# Substitutions in a minibinder against a Prevotellaceae DUF5675 protein

The target was a DUF5675 domain-containing protein from Prevotellaceae.

Target sequence: MEIIIIRYCYSRWGVMGALYIDGLCICHTCEHPDRHLSVGKYDVNLMGEKLFINSLIKCGKKAKYPAIRAGNGPFHSTDGSIIVGKYRASGLVINSEQTYNVLLKRADRCNKSDKSITLTIKDRKKNVYEIL

Starting binder sequence: FSEDDREAIRVMTKHPKDFSSIGGEAQKILEDDSLSAEEKKRKAEKWLRKNMRKVRKVKDPKYRKYKKEYVEYLYEILKEEYEELALLE

Modelled complex:
């Protein structure tokens, strides 16, 4: 299963993206405006109910693996974690837990079939930062 | 990013629990499809009064400024939500 995130908007409120699986847009994402992963390709590991991204990140004095997860906006996500949900505004998604559960079920089916999960992060820099 | 944007990001990064709580409460109002437009309006206005009281208690001027701006940003989104819902009812 290949997860593709295309970032389309940067603001002080967060980095917004669209999440695709097999070319189909599944949901939107929100990331920390300053503390987010570099563009590139990553392995993803399903461990319990968590989708860990195989990229070791320093978070203050601790090292952590970021995750694709549910949450309340991007400000807790200084570890590079990616919040999923339905787009509502820049820096704000809704139905985050509902959206994450859909993604988890897809990941669980993939894992049970012994197929890998990958994440590709792309940047679409032609988005307008501020409208007026 | 502008210099004001960078400073806002620094402040919000220093107080992640506070800003996440403000945002999370707004998210819950927005996503609750069982609420009428009037109920969303009442919850949004209550949310605004509570958070503006908290803003006024912040002693650090930069923290107070950017907390106020975030509360105001989210309130406009809440207001659009209940006003649009009212047109459909």

All structures and binding effects described here were computed rather than measured.

## 1. Q27E, E31L and Y66F

With Q27E, E31L and Y66F, the binder's predicted hold on the target loosened greatly. In the starting design, Q27 and E31 of helix 2 hydrogen-bonded to the target backbone at V93 and N95, respectively. Their replacements made neither bond and simply lay against target I94, while F66 in helix 4 grazed target R12 as the tyrosine had. The lost bonds may have contributed, but no single substitution could be blamed. The starting design remained the baseline.

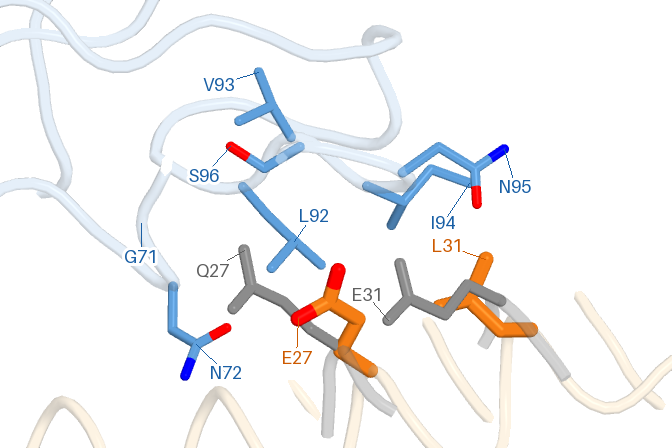
Q27E and E31L near target V93, I94 and N95, with old side chains in gray, new ones in orange and target residues in blue. Dashes in these pictures mark polar contacts in a single prediction; some don't hold up in repeat predictions, and the text doesn't count them.

## 2. Q27L, E31Y and Y73F

The Q27L, E31Y and Y73F variant was predicted to engage the target far less strongly than the baseline did, and was dropped. All three original residues had hydrogen-bonded to the target backbone, with Y73 in helix 4 reaching target S90. Changing these polar groups together was plausibly costly, but the variant could not be placed reliably on the target, so its contacts were unknown.

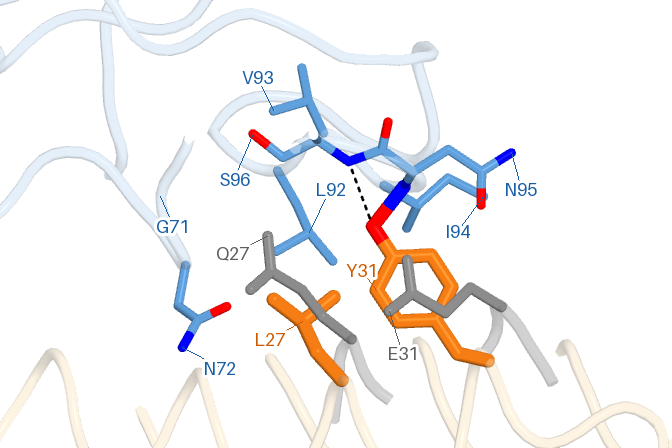
Q27L and E31Y, with target N72 and the stretch from L92 to S96.

## 3. D33N

Versus the baseline, D33N bound about equally well in the prediction and was not kept. Neither side chain at this binder loop position made lasting contact with the target, which probably explained why removing the charge mattered so little.

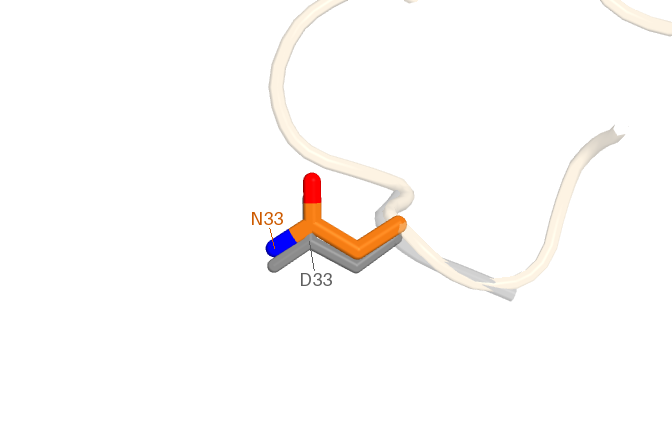
D33N, with no target residue near enough to be drawn.

## 4. F1W, I9V and E31F

Together, F1W, I9V and E31F weakened predicted affinity and were discarded. The binder's first residue moved from target Y10 and S11 to P33. In helix 1, V9 retained target R12 and P33 and added D34, while binder D5 stopped packing against that arginine. F31 met target N95 and Q98, but its ring could not reproduce the glutamate's hydrogen bond. Any of these changes might have carried the cost.

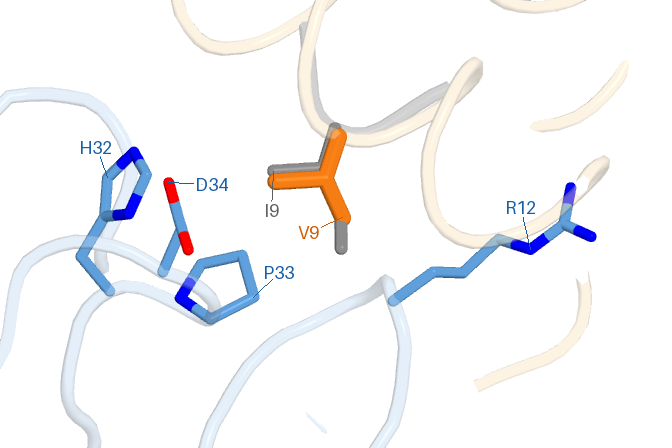
I9V beside target R12, H32, P33 and D34.

## 5. G23T

With G23T, the modelled hold on the target tightened, and this variant became the baseline. The threonine, in helix 2, only brushed target N72 and L92, yet contacts appeared elsewhere: binder F1 with target P33, binder P16 with target F75, and a backbone hydrogen bond between binder S20 and target N72. Glycine favors helices poorly, so replacing it may have steadied helix 2 and seated its neighbors better.

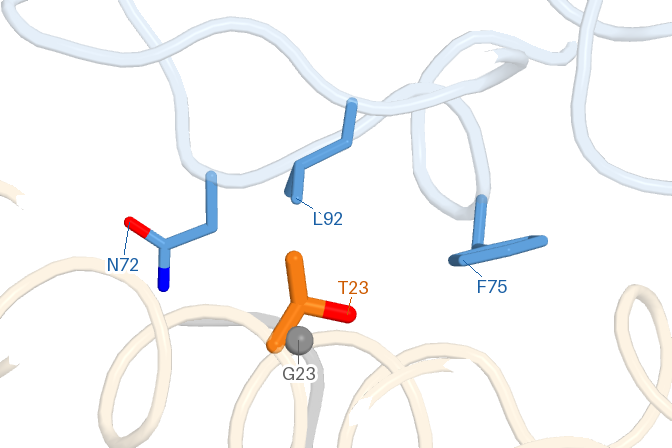
G23T among target N72, F75 and L92.

## 6. Q27A

The Q27A variant was predicted to engage the target about as strongly as the baseline did, and was not adopted. Alanine gave up hydrogen bonds to the target backbone at N72 and V93, leaving a glancing contact with I94. Meanwhile binder T23 settled against target N72, and binder S20 rearranged its bond to that residue. These adjustments may have compensated, or the glutamine's bonds may have offered little over bonds to water.

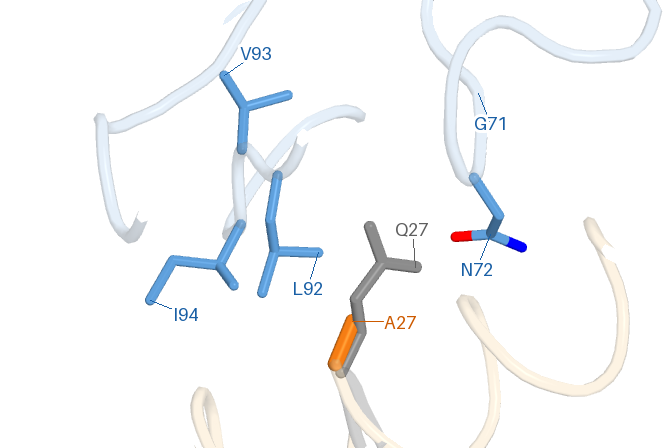
Q27A opposite target N72, L92, V93 and I94.

## 7. M12E

Compared with the baseline, M12E was expected to bind about equally well, so methionine stayed. The glutamate in helix 1 rested against target W13 and F75 just as methionine had. Its methylene groups apparently supplied enough nonpolar surface for these rings, perhaps with the carboxylate left in solvent.

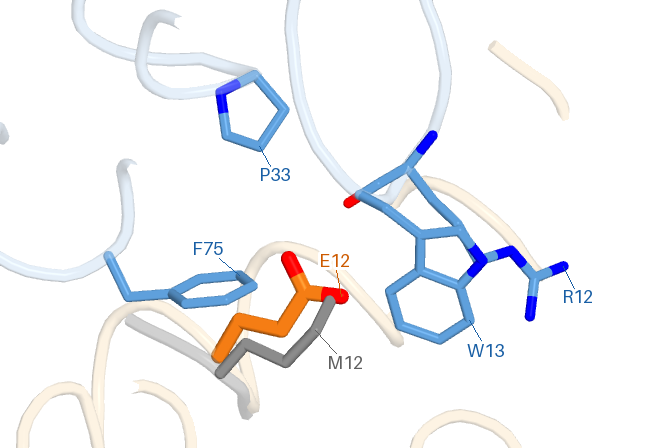
M12E next to target R12, W13, P33 and F75.

## 8. I9Y, K17I and E31F

Combining I9Y, K17I and E31F sharply weakened computed affinity, and the baseline stood. The bulky Y9 lay against target P33 and D34 but lost R12, and I17 in helix 2 scarcely reached target H76, where the lysine had rested. F31 kept target I94 but lost the bond to the N95 backbone. That recurring loss made the substitution of binder E31 a suspect, although its effect was not isolated.

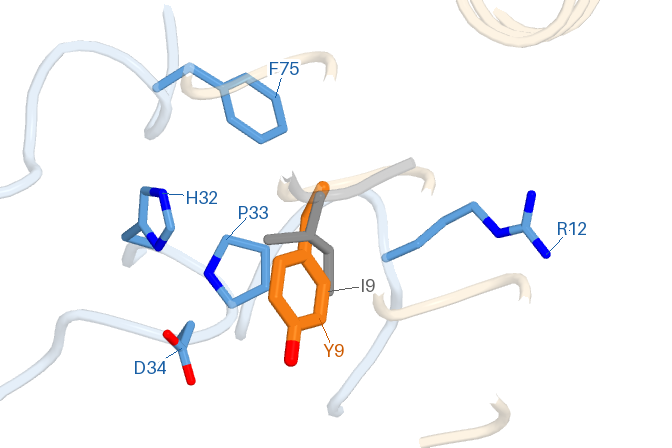
I9Y with target R12, P33, D34 and F75.

## 9. Q27Y, I77Q and E81Q

With Q27Y, I77Q and E81Q, the predicted hold loosened, and the variant was set aside. Y27 spread across target N72, L92, V93 and I94 and still bonded to the V93 backbone. In helix 4, however, Q77 lost the isoleucine's packing with target R88 and L92, and neutral Q81 lost the salt bridge to target R88. The losses on helix 4 may have outweighed anything the tyrosine offered.

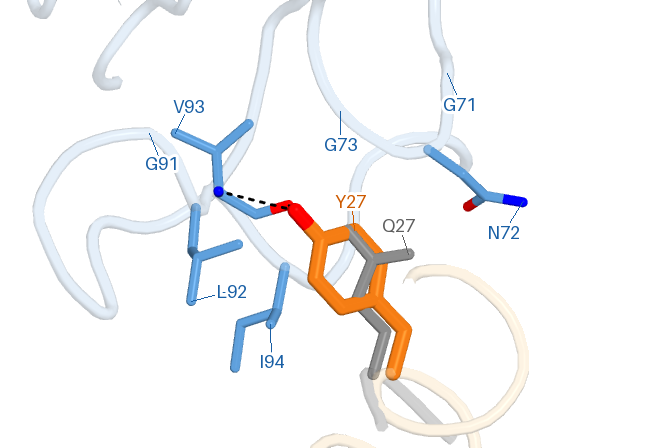
Q27Y alongside target N72 and the stretch from G91 to I94.

## 10. I77S

The I77S variant engaged the target less strongly than the baseline did in the model, so isoleucine was retained. Serine preserved the backbone hydrogen bond to target R88 but lost the packing across the strand residues R88, A89 and L92. Binder L74 gained contact with target L92, while binder P16 and Y70 came away from target F75. Position 77 appeared to need nonpolar bulk, consistent with the earlier result involving glutamine.

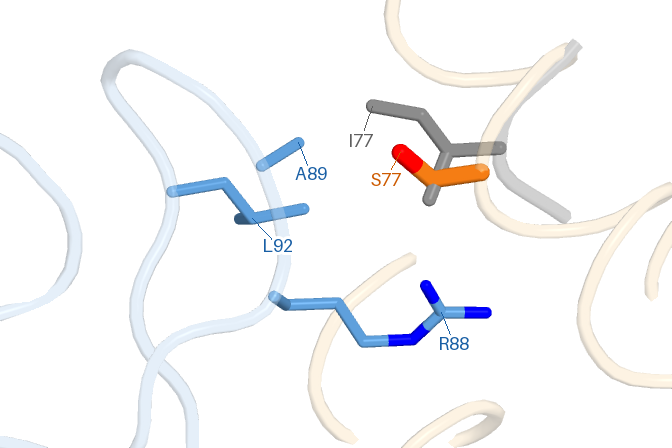
I77S facing target R88, A89 and L92.

## 11. F1M, Q27A and Y66F

Versus the baseline, the combination of F1M, Q27A and Y66F was predicted to bind better, and all three were carried forward with G23T. M1 let go of target Y10, S11 and P33, A27 again surrendered the glutamine's hydrogen bonds, and F66 still only skimmed target R12. Binder S20 and T23 adjusted around target N72 as in variant 6. Since Q27A alone had been neutral, the gain presumably involved F1M, Y66F or the combination, but the contacts did not explain it.

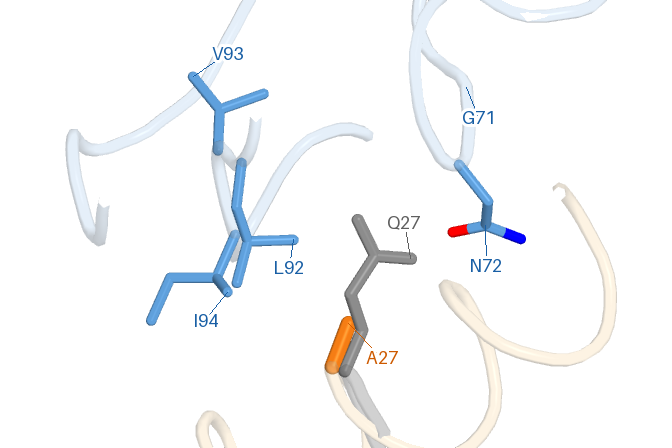
Q27A near target G71, N72, V93 and I94.

## 12. F19Y, T23V and L74Y

F19Y, T23V and L74Y left predicted affinity essentially as it was and were not kept. In helix 2, Y19 extended from target F75 to G73 and P74, and V23 met target G73 as well as N72. In helix 4, Y74 leaned on target L92 and hydrogen-bonded to the G91 backbone. Binder A8, M12 and P16 lost contact with target R12, W13 and F75, respectively, so gains and losses may have cancelled.

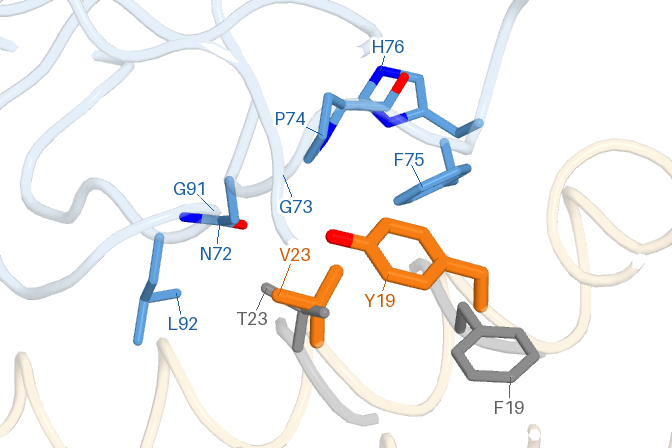
T23V and F19Y with target N72, G73, P74 and F75.

## 13. D4N, S20G and L30I

With D4N, S20G and L30I, the computed hold was about unchanged, and the baseline stayed. N4 in helix 1 lost the salt bridge to target R12, G20 lost the bond to the target N72 backbone, and I30 covered target R88 and I94 as leucine had. Binder D5 and E69 still paired with target R12, which may have made the charge at position 4 dispensable. A new backbone hydrogen bond between binder P16 and target H76 may also have helped.

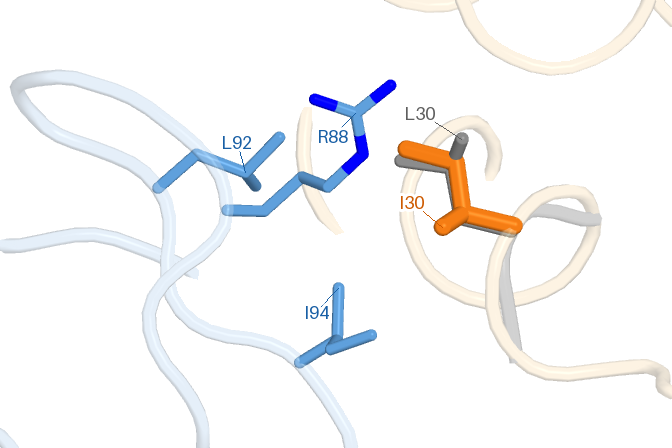
L30I beside target R88, L92 and I94.

## 14. K17R, G24N and E81G

The K17R, G24N and E81G variant was expected to engage the target about as strongly as the baseline did, and was passed over. R17 lay more closely against target H76, which also gained a hydrogen bond with binder S20, while N24 stayed at the fringe of target N72. G81 gave up the salt bridge to target R88, suggesting that this bridge was either minor or offset by the new contacts.

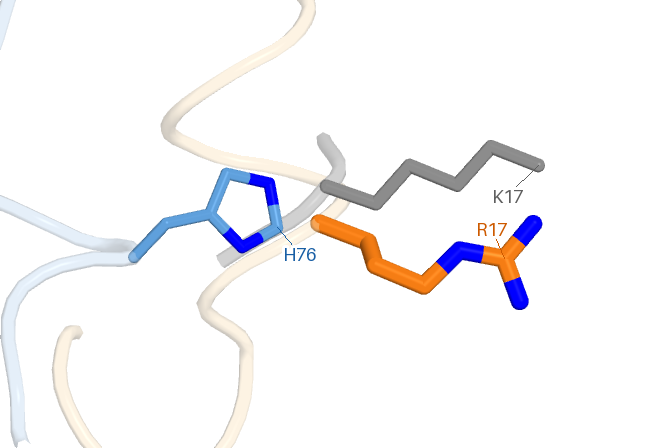
K17R next to target H76.

## 15. T23A

Against the baseline, T23A bound about equally well in the model, and threonine stayed. Alanine made only light contact with target N72, G73 and L92, and binder P16 slipped off target F75. With valine also tolerated in variant 12, the benefit of G23T seemed to come more from replacing glycine than from the threonine hydroxyl.

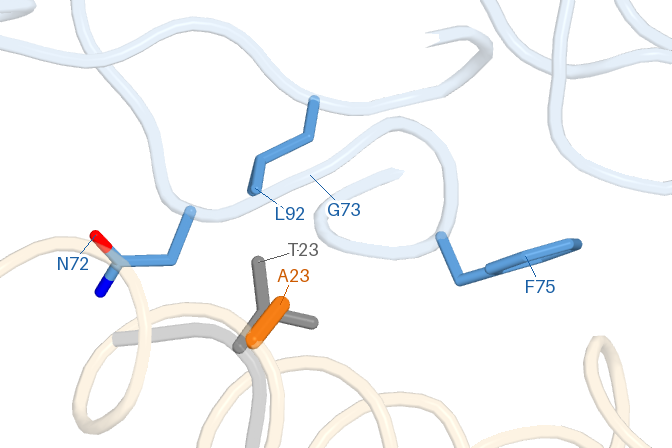
T23A among target N72, G73, F75 and L92.

## 16. S20D

S20D left computed affinity about where it was and was not adopted. In helix 2, aspartate traded the serine's bond to the target N72 backbone for bonds to the backbone of F75 and H76 and to the H76 side chain, nestling into that loop. The cost of stripping water from a carboxylate may have consumed what these extra bonds provided.

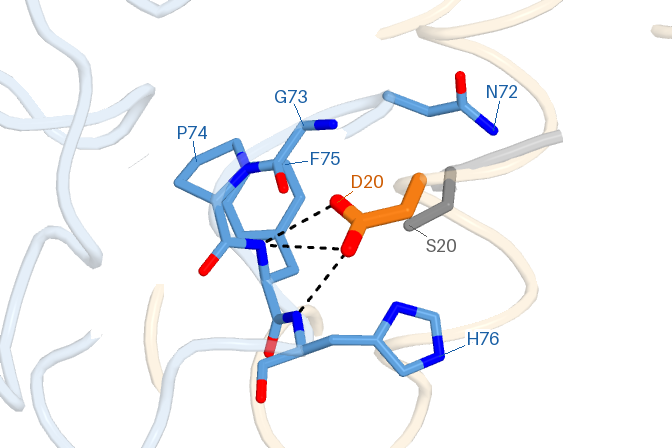
S20D with the target stretch from N72 to H76.

## 17. D4Y, P16H and S20F

With D4Y, P16H and S20F, the predicted hold loosened, and none was kept. Y4 replaced a salt bridge to target R12 with simple packing. H16 in helix 2 stayed on target F75 but exchanged H76 for T78, and F20 lay against target H76 without the serine's hydrogen bond. Variant 13 had tolerated losing the same polar interactions, so the added bulk or the loss of proline seemed the likelier cause.

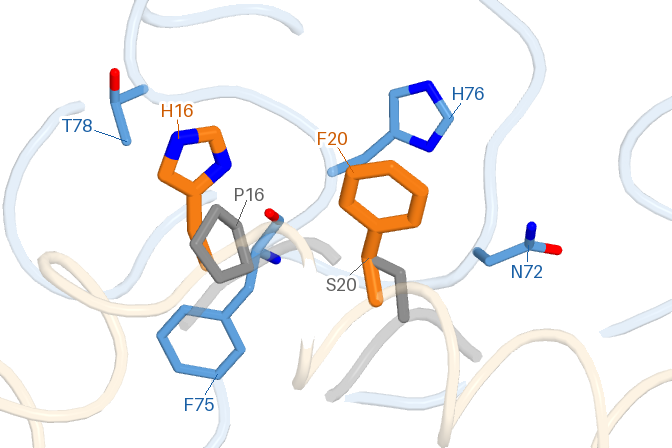
P16H and S20F near target N72, F75, H76 and T78.

## 18. A8E

The A8E variant was predicted to engage the target less strongly than the baseline did, and was rejected. Alanine in helix 1 had sat against target R12. Glutamate formed a salt bridge with that arginine, but binder D4 and D5 both lost theirs, and D5 its packing too. The added carboxylate apparently competed with existing partners in an already acidic patch.

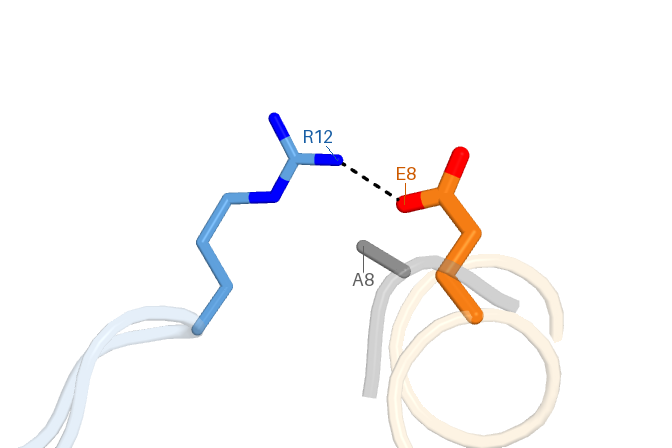
A8E beside target R12.

## The best design and what the target wants

The best design was variant 11, carrying F1M, G23T, Q27A and Y66F. It was predicted to bind far better than the starting design, with a confidently modelled interface.

Final binder sequence: MSEDDREAIRVMTKHPKDFSSITGEAAKILEDDSLSAEEKKRKAEKWLRKNMRKVRKVKDPKYRKFKKEYVEYLYEILKEEYEELALLE

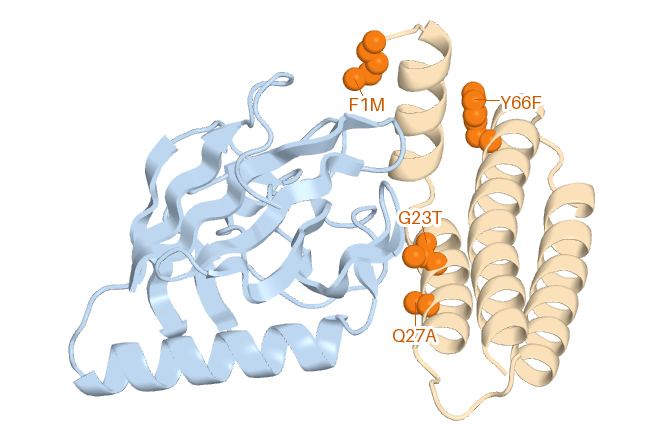
The whole final complex, with the target in pale blue, the binder in pale orange and side chains that differ from the start as orange spheres.

Around target R12, the predictions favored a small residue at binder position 8 amid the acidic D4, D5 and E69, with I9 providing nonpolar contact. Target W13 and F75 were covered by binder M12, P16, F19, Y70 and Y73, a largely nonpolar, aromatic surface that accepted glutamate at position 12. Along the target strands, the predictions favored a bulky hydrophobic residue at binder position 77, supported by an aliphatic one at 30.

Opposite target N72, they favored threonine or alanine over glycine at binder position 23, and alanine sufficed at 27. Binder E31, bonded to the target N95 backbone, looked worth keeping, since every variant replacing it fared worse, though always alongside other substitutions. The changes to avoid, on these predictions, were another acid at binder position 8, a small polar residue at 77 and, less certainly, large rings introduced together at 4, 16 and 20.